# Designing a nanobody against an alpha/beta hydrolase fold protein

The target is an alpha/beta hydrolase fold domain-containing protein from the Terrabacteria group.

Target sequence, possibly a single domain: MRIDVRTDGGRPIYTITPTLSSPVGSVVYAHGGGWVNEIALQHWQLAAQIAAESATVVSLPISPLVPFGTAAEVTERVAALVVENRERYGPTCLAGDSAGGQIGLSTALALRDDGIALPVTVLISPAVDLSWSNPRIPEVQPTDPWLGVPGGQVLSDLWRGDRELTDPVVSPLFGDFAGLGPLTVLTGTRDVLNPDAHLLVAKARAAGVEVAFTEIAGQLHVYPLLPTREGARARRVIVAALREVVRRP

Starting nanobody, numbered sequentially rather than by an antibody scheme: QLQLVESGGGLVQAGGSLRLSCTASGFTILMGWFRQGPGKEREFVASITWSGSFTNYADSVKGRFTISRDNAKNTLYLQMNSLKSEDTAVYYCAAEELGKGFFLLFLGKWDYWGKGTRVTVSS

Predicted structure:
Amino acid sequence: MRIDVRTDGGRPIYTITPTLSSPVGSVVYAHGGGWVNEIALQHWQLAAQIAAESATVVSLPISPLVPFGTAAEVTERVAALVVENRERYGPTCLAGDSAGGQIGLSTALALRDDGIALPVTVLISPAVDLSWSNPRIPEVQPTDPWLGVPGGQVLSDLWRGDRELTDPVVSPLFGDFAGLGPLTVLTGTRDVLNPDAHLLVAKARAAGVEVAFTEIAGQLHVYPLLPTREGARARRVIVAALREVVRRP
Amino acid sequence: QLQLVESGGGLVQAGGSLRLSCTASGFTILMGWFRQGPGKEREFVASITWSGSFTNYADSVKGRFTISRDNAKNTLYLQMNSLKSEDTAVYYCAAEELGKGFFLLFLGKWDYWGKGTRVTVSS
């Protein structure tokens, strides 16, 4: 693995290049952490596995955090990075977990508006409706040991900036999904974001979008990032989804 | 270092109304009201985010109490209507600031507290 860094708009972009194989495409990975936390070891580990096992160049934009960063600003910059990577490395996918799933899906919608449908967008326990209005959330909240609605509302309120919570750049669930490229969505059931993942899958399929949906009973928020057997299986699903589409002619 | 100063407490008859205020000395991402009745533990009453997009209320006050804030004045309000004797308590203003390492799991740390203002509801 070779890791390079450059600065774009005062923020780092890390690039992981596999050295044991020639890359056949790229992935832009938007890391989670509630728009408030820096990239974590688990994000680095997944990005490195993607690079090695899918033979892709993985770009990790370190986006500005609340209260300095906003959904609109970051979506624009991540979209530009995807376009740049398409020109430089060929087939380019998006991936993101949690808060990074919000960034990834809103970016995919913005790119679709510009006539670009990505080969796949991979969404790991994604945040997709920052209004927290899903009536099923109270049923799930008692079972989620990690996330709470009041904390999520505080972060969503900061991340939206001057946009409405229902603006698709903030809450991609409210976007029009016609013409969007394929989605791979993974969620556990002990996750307050799970009910919105179901709405996402249903809405995307109704719009003709191909969706691969993996839901594992009893699994926690971002379980694909965890050092568990279930996490390892989920990471193989993620790699397979990315590898399949970048190898297509 | 953030200071919170409550005001507006007093004696009021059941069915009456009262408005509490809390002035903050700086920026807060979350503000709220708590109360502690005689011989009881402190309990959550209501909370509001910076822009006011999200409010939350304890079940015991829903429909009767309204939380609001005026960020130009750094002031939090609690409008209390249809007061009942069980609303008798010391009401505390609380606030949370944005810190490094804030996670959704670490909800309601409520870093800062006022000294409280007393509300007595007579029958």
């Amino acid at each position: 693995m070779r890791i390079d860094v450059r600065t774009d708009g005062g923020r780092p972009i890390y690039t992981i290049t596999p050295t044991l194989s020639s890359p056949v495409g790229s992935v832009v990975y938007a890391h989670g952490g509630g728009w408030v936390n820096e990239i974590a070891l688990q994000h680095w580990q997944l990005a490195a596995q993607i690079a090695a096992e899918s033979a892709t160049v993985v770009s990790l934009p370190i986006s500005p955090l609340v209260p300095f960063g906003t959904a609109a600003e970051v979506t624009e910059r991540v979209a530009a990075l995807v376009v740049e990577n398409r020109e430089r490395y060929g087939p380019t996918c998006l991936a993101g977990d949690s808060a990074g799933g919000q960034i990834g899906l809103s970016t995919a919608l913005a790119l679709r508006d510009d006539g670009i449908a990505l080969p796949v967008t991979v969404l790991i326990s994604p945040a997709v409706d920052l209004s927290w209005s899903n009536p099923r959330i109270p049923e799930v909240q008692p079972t989620d040991p990690w996330l709470g609605v009041p904390g999520g509302q505080v972060l969503s309120d900061l991340w939206r900036g001057d946009r409405e919570l229902t603006d698709p750049v903030v809450s991609p669930l409210f976007g029009d999904f016609a013409g969007l490229g394929p989605l791979t969505v993974l969620t556990g059931t002990r996750d307050v974001l799970n009910p919105d993942a179901h709405l996402l899958v249903a809405k995307a399929r109704a719009a003709g979008v191909e969706v691969a949906f993996t839901e594992i009973a009893g699994q926690l928020h971002v379980y694909p990032l965890l050092p568990t057997r279930e996490g390892a299986r989920a990471r193989r699903v993620i790699v397979a989804a990315l590898r399949e589409v970048v190898r297509r002619p | 270092q953030l200071q919170l100063v409550e005001s507006g407490g007093g004696l009021v008859q059941a069915g009456g109304s009262l408005r509490l205020s809390c002035t903050a000395s700086g920026f807060t991402i979350l503000m709220g009201w708590f109360r502690q009745g005689p011989g009881k533990e402190r309990e959550f009453v209501a909370s509001i985010t910076w822009s006011g997009s999200f409010t939350n209320y304890a079940d015991s006050v829903k429909g009767r109490f309204t939380i609001s804030r005026d960020n130009a004045k750094n002031t939090l309000y609690l409008q209390m209507n249809s007061l009942k004797s069980e609303d008798t308590a010391v009401y505390y203003c609380a606030a949370e600031e944005l810190g490094k390492g804030f996670f959704l799991l670490f909800l309601g740390k409520w870093d800062y507290w006022g000294k409280g203002t007393r509300v007595t509801v007579s029958s």

Every structure and outcome here is a computed prediction, and none has been confirmed by experiment.

## The binder's loop around position 51

Problem: Is changing the binder's serine 51 to leucine predicted to compromise recognition of the target?

Solution: No, predicted recognition improves, and this mutant becomes the baseline. Serine's side chain hydrogen bonds to the target's Asp157 and Arg160. Leucine rests against both instead and keeps the backbone bond to Asp157. The binder's Gly52 gains a backbone bond to that aspartate, and its Ile29 meets target Leu158. Packing and backbone bonding appear to outweigh the lost hydroxyl.

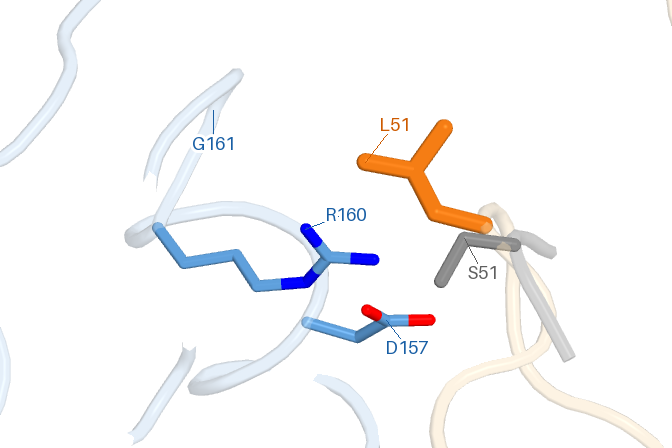
Serine 51 to leucine, with the old side chain gray, the new one orange, and target Asp157, Arg160 and Gly161 blue. Each close-up shows one of several predicted models, with close polar atoms joined by dashes; the text goes by what most predictions agree on, which may be fewer bonds.

Problem: True or false: serine 53 to glycine weakens predicted binding.

Solution: False; predicted binding barely shifts, and serine stays. Glycine keeps the backbone bond to target Asp157 but gives up the side-chain hydrogen bonds to Asp157 and Arg160, while some packing changes elsewhere. This suggests that the serine hydroxyl is dispensable.

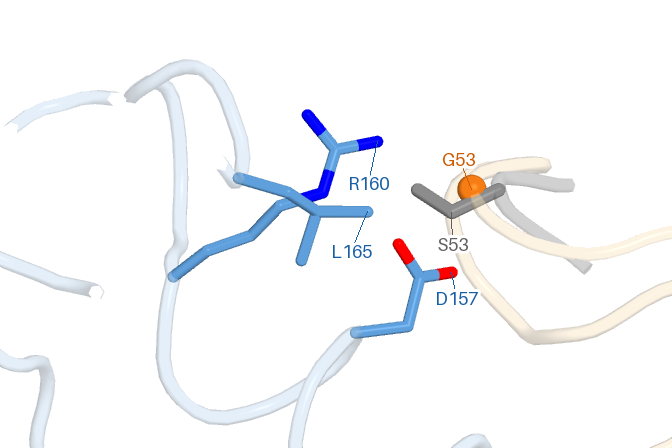
Serine 53 to glycine, beside target Asp157, Arg160 and Leu165.

Problem: Is the tryptophan 50 to tyrosine mutant predicted to be a stronger binder than the baseline, or a weaker one?

Solution: A stronger binder in the prediction, so Tyr50 joins Leu51 in the baseline. Both rings lie against target Leu158, but with tyrosine the backbone also hydrogen bonds to target Asp157. The smaller ring may let the loop settle more comfortably along the target's helix.

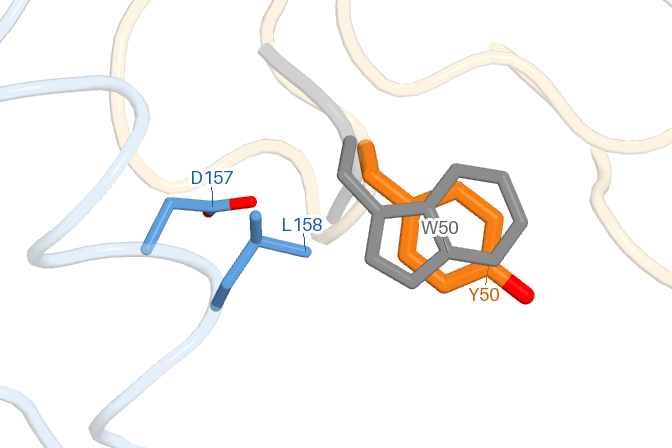
Tryptophan 50 to tyrosine, beside target Asp157 and Leu158.

Problem: Is modelled binding enhanced by changing serine 53 to glutamate?

Solution: No, modelled binding is diminished, and the baseline stands. Glutamate trades serine's side-chain hydrogen bonds for a salt bridge with target Arg160, but puts negative charge close to target Asp157. The binder's Tyr50 loses its backbone bond to Asp157, and its Phe54 parts from target Trp132. Added bulk and repulsion probably cost more than the salt bridge returns.

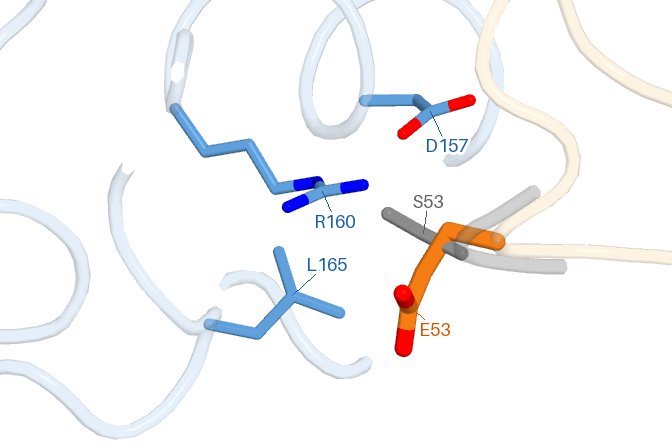
Serine 53 to glutamate, with target Asp157, Arg160 and Leu165.

## The flanks of that loop

Problem: Does threonine 49 to tyrosine compromise predicted recognition?

Solution: Yes, predicted recognition is severely compromised, so threonine is kept. It sits against target Val154 and Asp157 and hydrogen bonds to the latter. The mutant cannot be placed reliably on the target, so its contacts are unknown. A plausible explanation is that a large ring cannot fit where threonine meets the helix.

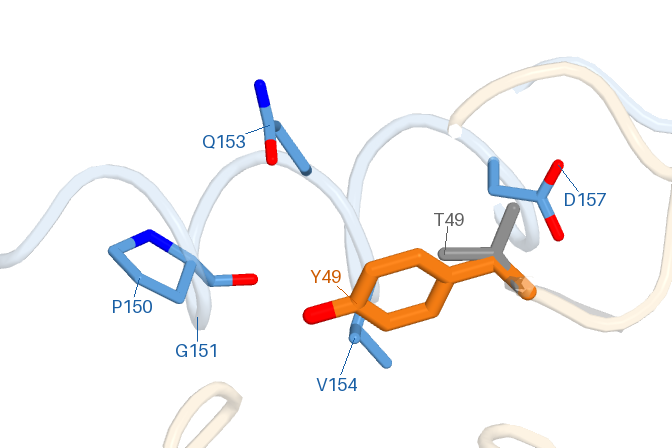
Threonine 49 to tyrosine, laid onto the earlier design's pose near target Gln153, Val154 and Asp157.

Problem: True or false: phenylalanine 54 to proline makes the nanobody a weaker binder in the prediction.

Solution: True, it is predicted to be far weaker, and the substitution is dropped. Phenylalanine spreads across target Ser131, Trp132, Gln153, Asp157 and Leu165, whereas proline holds no consistent contact. The binder shifts position: its Thr49 and Tyr50 lose their bonds to Asp157, and its Phe102 reaches target Gln42 and Leu225. Either the missing ring or proline's constrained backbone could be responsible.

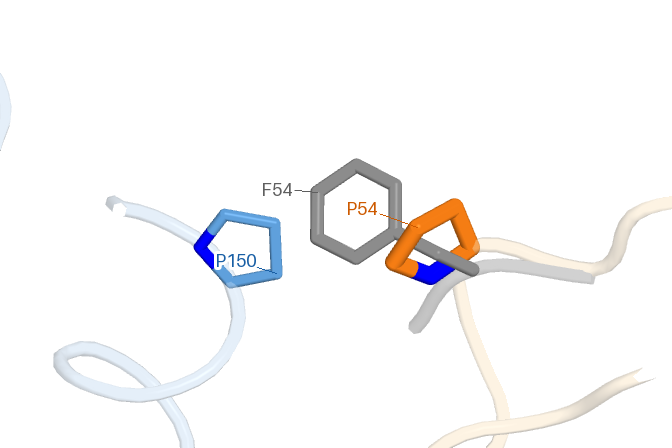
Phenylalanine 54 to proline, with the earlier binder laid onto the mutant's pose and target Pro150 drawn.

## The binder's third and first loops

Problem: Which better describes the phenylalanine 103 to leucine mutant: a stronger predicted binder than the baseline, or a weaker one?

Solution: Neither; it is expected to bind equivalently, and phenylalanine remains. The ring touches target Trp146 and Val222, while leucine touches target Gly33. The binder's Phe102 also gains a backbone bond to target Asn37, and its Leu105 meets target Leu155. These gains and losses may simply cancel.

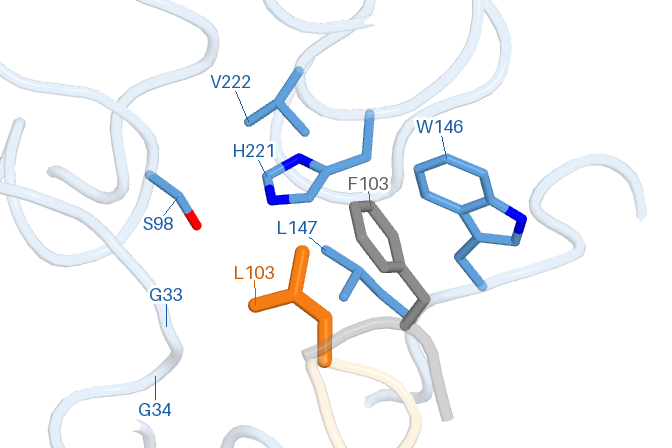
Phenylalanine 103 to leucine, among target residues including Gly33, Trp146 and Val222.

Problem: Does phenylalanine 106 to tyrosine enhance computed binding?

Solution: Yes, computed binding is enhanced, and the baseline now carries Tyr50, Leu51 and Tyr106. Phenylalanine lies against target Gly151, yet tyrosine has no lasting partner on the target, so the contacts do not explain the gain. Its hydroxyl might suit a position exposed to water, but that is conjecture.

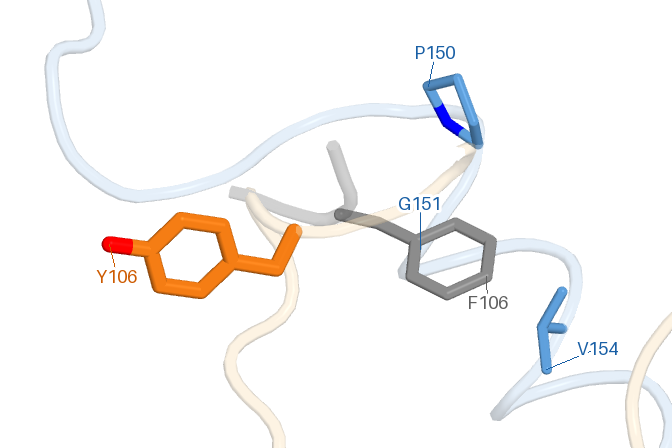
Phenylalanine 106 to tyrosine, with target Pro150, Gly151 and Val154.

Problem: Is phenylalanine 27 to tyrosine expected to compromise recognition?

Solution: No, predicted recognition is essentially unaffected, and the baseline is unchanged. Either ring rests on target Pro67, a common pairing for aromatic side chains. The binder's Tyr106 picks up target Pro150 while its Ile29 loses target Val154. The added hydroxyl seems to offer little here.

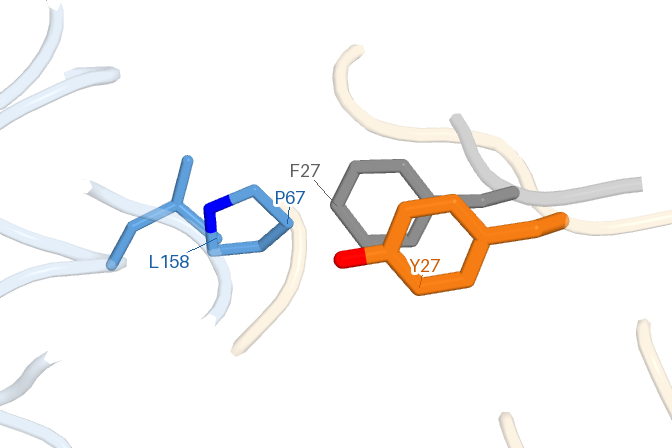
Phenylalanine 27 to tyrosine, near target Pro67 and Leu158.

## Around the target's Asp157 and Leu158

Problem: True or false: serine 53 to asparagine lowers predicted affinity.

Solution: True, predicted affinity falls sharply, and serine stays. Serine hydrogen bonds to target Asp157 and Arg160 and nestles against target Leu165. The asparagine mutant yields no trustworthy arrangement of the complex to compare. Since glycine is tolerated and this neutral amide is not, limited room is a reasonable inference.

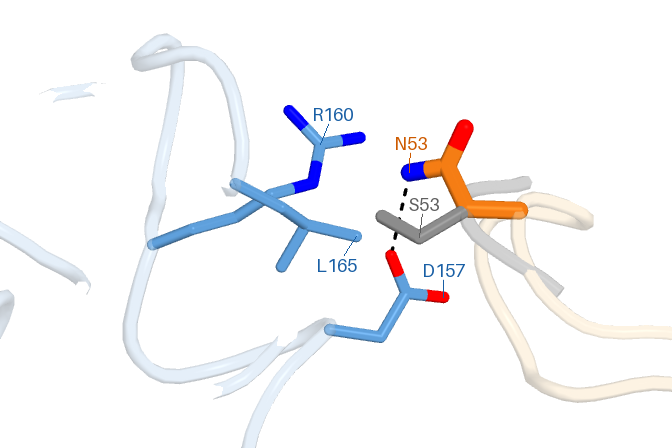
Serine 53 to asparagine, with target Asp157, Arg160 and Leu165.

Problem: Does serine 53 to threonine give a stronger modelled binder than the baseline, or a weaker one?

Solution: A much weaker one in the model, so it is set aside. Threonine reproduces serine's contacts with target Asp157, Arg160 and Leu165, but its neighbours suffer. The binder's Leu51 loses both its backbone bond and its packing with Arg160, and its Gly52 loses the backbone bond to Asp157. An extra methyl group so near the backbone may distort the turn.

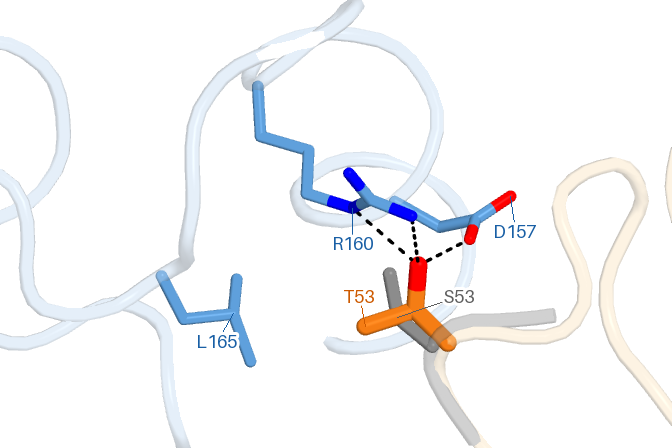
Serine 53 to threonine, beside target Asp157, Arg160 and Leu165.

Problem: Is predicted binding enhanced in the tyrosine 50 to leucine mutant?

Solution: No, predicted binding is diminished, and tyrosine is retained. Leucine keeps both the backbone bond to target Asp157 and the contact with target Leu158, so the local contacts do not explain the drop. Elsewhere, the binder's Phe27 leaves target Pro67 and its Phe54 gains target Ser156. Tyrosine outperforms both tryptophan and leucine, perhaps because a single flat ring fits this space best.

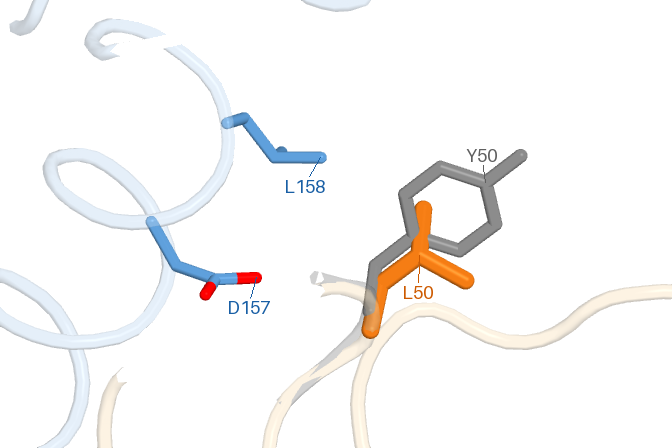
Tyrosine 50 to leucine, with target Asp157 and Leu158.

Problem: With Tyr106 now in the baseline, does threonine 49 to tyrosine compromise modelled recognition?

Solution: Yes, modelled recognition again suffers greatly, and threonine stays. In place of threonine's fit against target Val154 and hydrogen bond to target Asp157, there is once more no dependable binding position. The substitution at binder position 106 does not appear to relieve the suspected crowding.

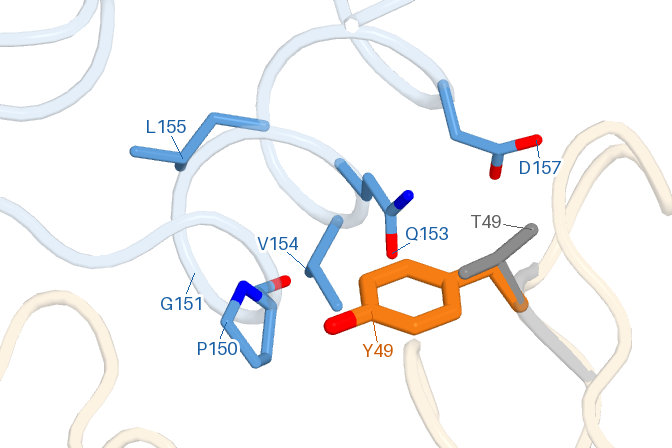
Threonine 49 to tyrosine, laid onto the earlier design's pose near target Val154, Leu155 and Asp157.

Problem: True or false: serine 53 to aspartate weakens computed binding.

Solution: True, computed binding weakens, and the baseline holds. Like glutamate, aspartate replaces serine's side-chain hydrogen bonds with a salt bridge to target Arg160 while bringing a like charge near target Asp157. The binder's Leu51 loses its backbone bond to Arg160, and its Leu105 loses target Leu147. Repulsion may contribute, but neutral asparagine and threonine fare worse still. Size or shape is the likelier common cause, perhaps partly offset here by the salt bridge.

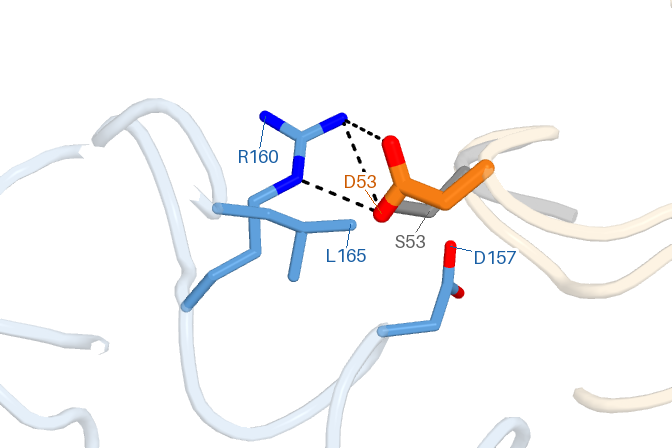
Serine 53 to aspartate, beside target Asp157, Arg160 and Leu165.

## The whole interface

The best design combines tryptophan 50 to tyrosine, serine 51 to leucine and phenylalanine 106 to tyrosine. It is predicted to bind far better than the starting nanobody, and its interface is modelled with confidence.

Final sequence: QLQLVESGGGLVQAGGSLRLSCTASGFTILMGWFRQGPGKEREFVASITYLGSFTNYADSVKGRFTISRDNAKNTLYLQMNSLKSEDTAVYYCAAEELGKGFFLLYLGKWDYWGKGTRVTVSS

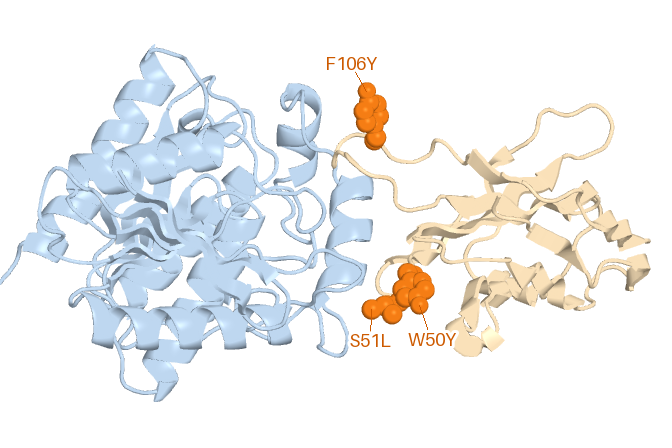
The final complex, with the target pale blue, the binder pale orange and the side chains that differ from the start as orange spheres.

The predictions favor a binder whose residues 49 to 54 wrap around the target's Asp157, with backbone hydrogen bonds from positions 50 to 53. Within that stretch they prefer a small, hydrogen-bonding threonine at 49, a tyrosine ring at 50 against target Leu158, and leucine at 51 along target Arg160 and Gly161. Position 53 does best with serine or glycine, and position 54 with phenylalanine's broad ring, although proline is the only alternative tried there.

Mostly nonpolar contacts surround this core. The binder's Ile29, Leu30 and Leu107 meet target Val154, its Phe27 meets target Pro67, its Leu98 and Phe102 meet target Val36, and its Leu105 meets target Leu147. Binder position 27 also accepts tyrosine and 103 accepts leucine, while tyrosine is favored at 106 for reasons the contacts leave open.

The predictions argue against a bulky ring at 49, tryptophan or leucine at 50, proline at 54, and every side chain larger than serine tried at 53, even those that offer a salt bridge.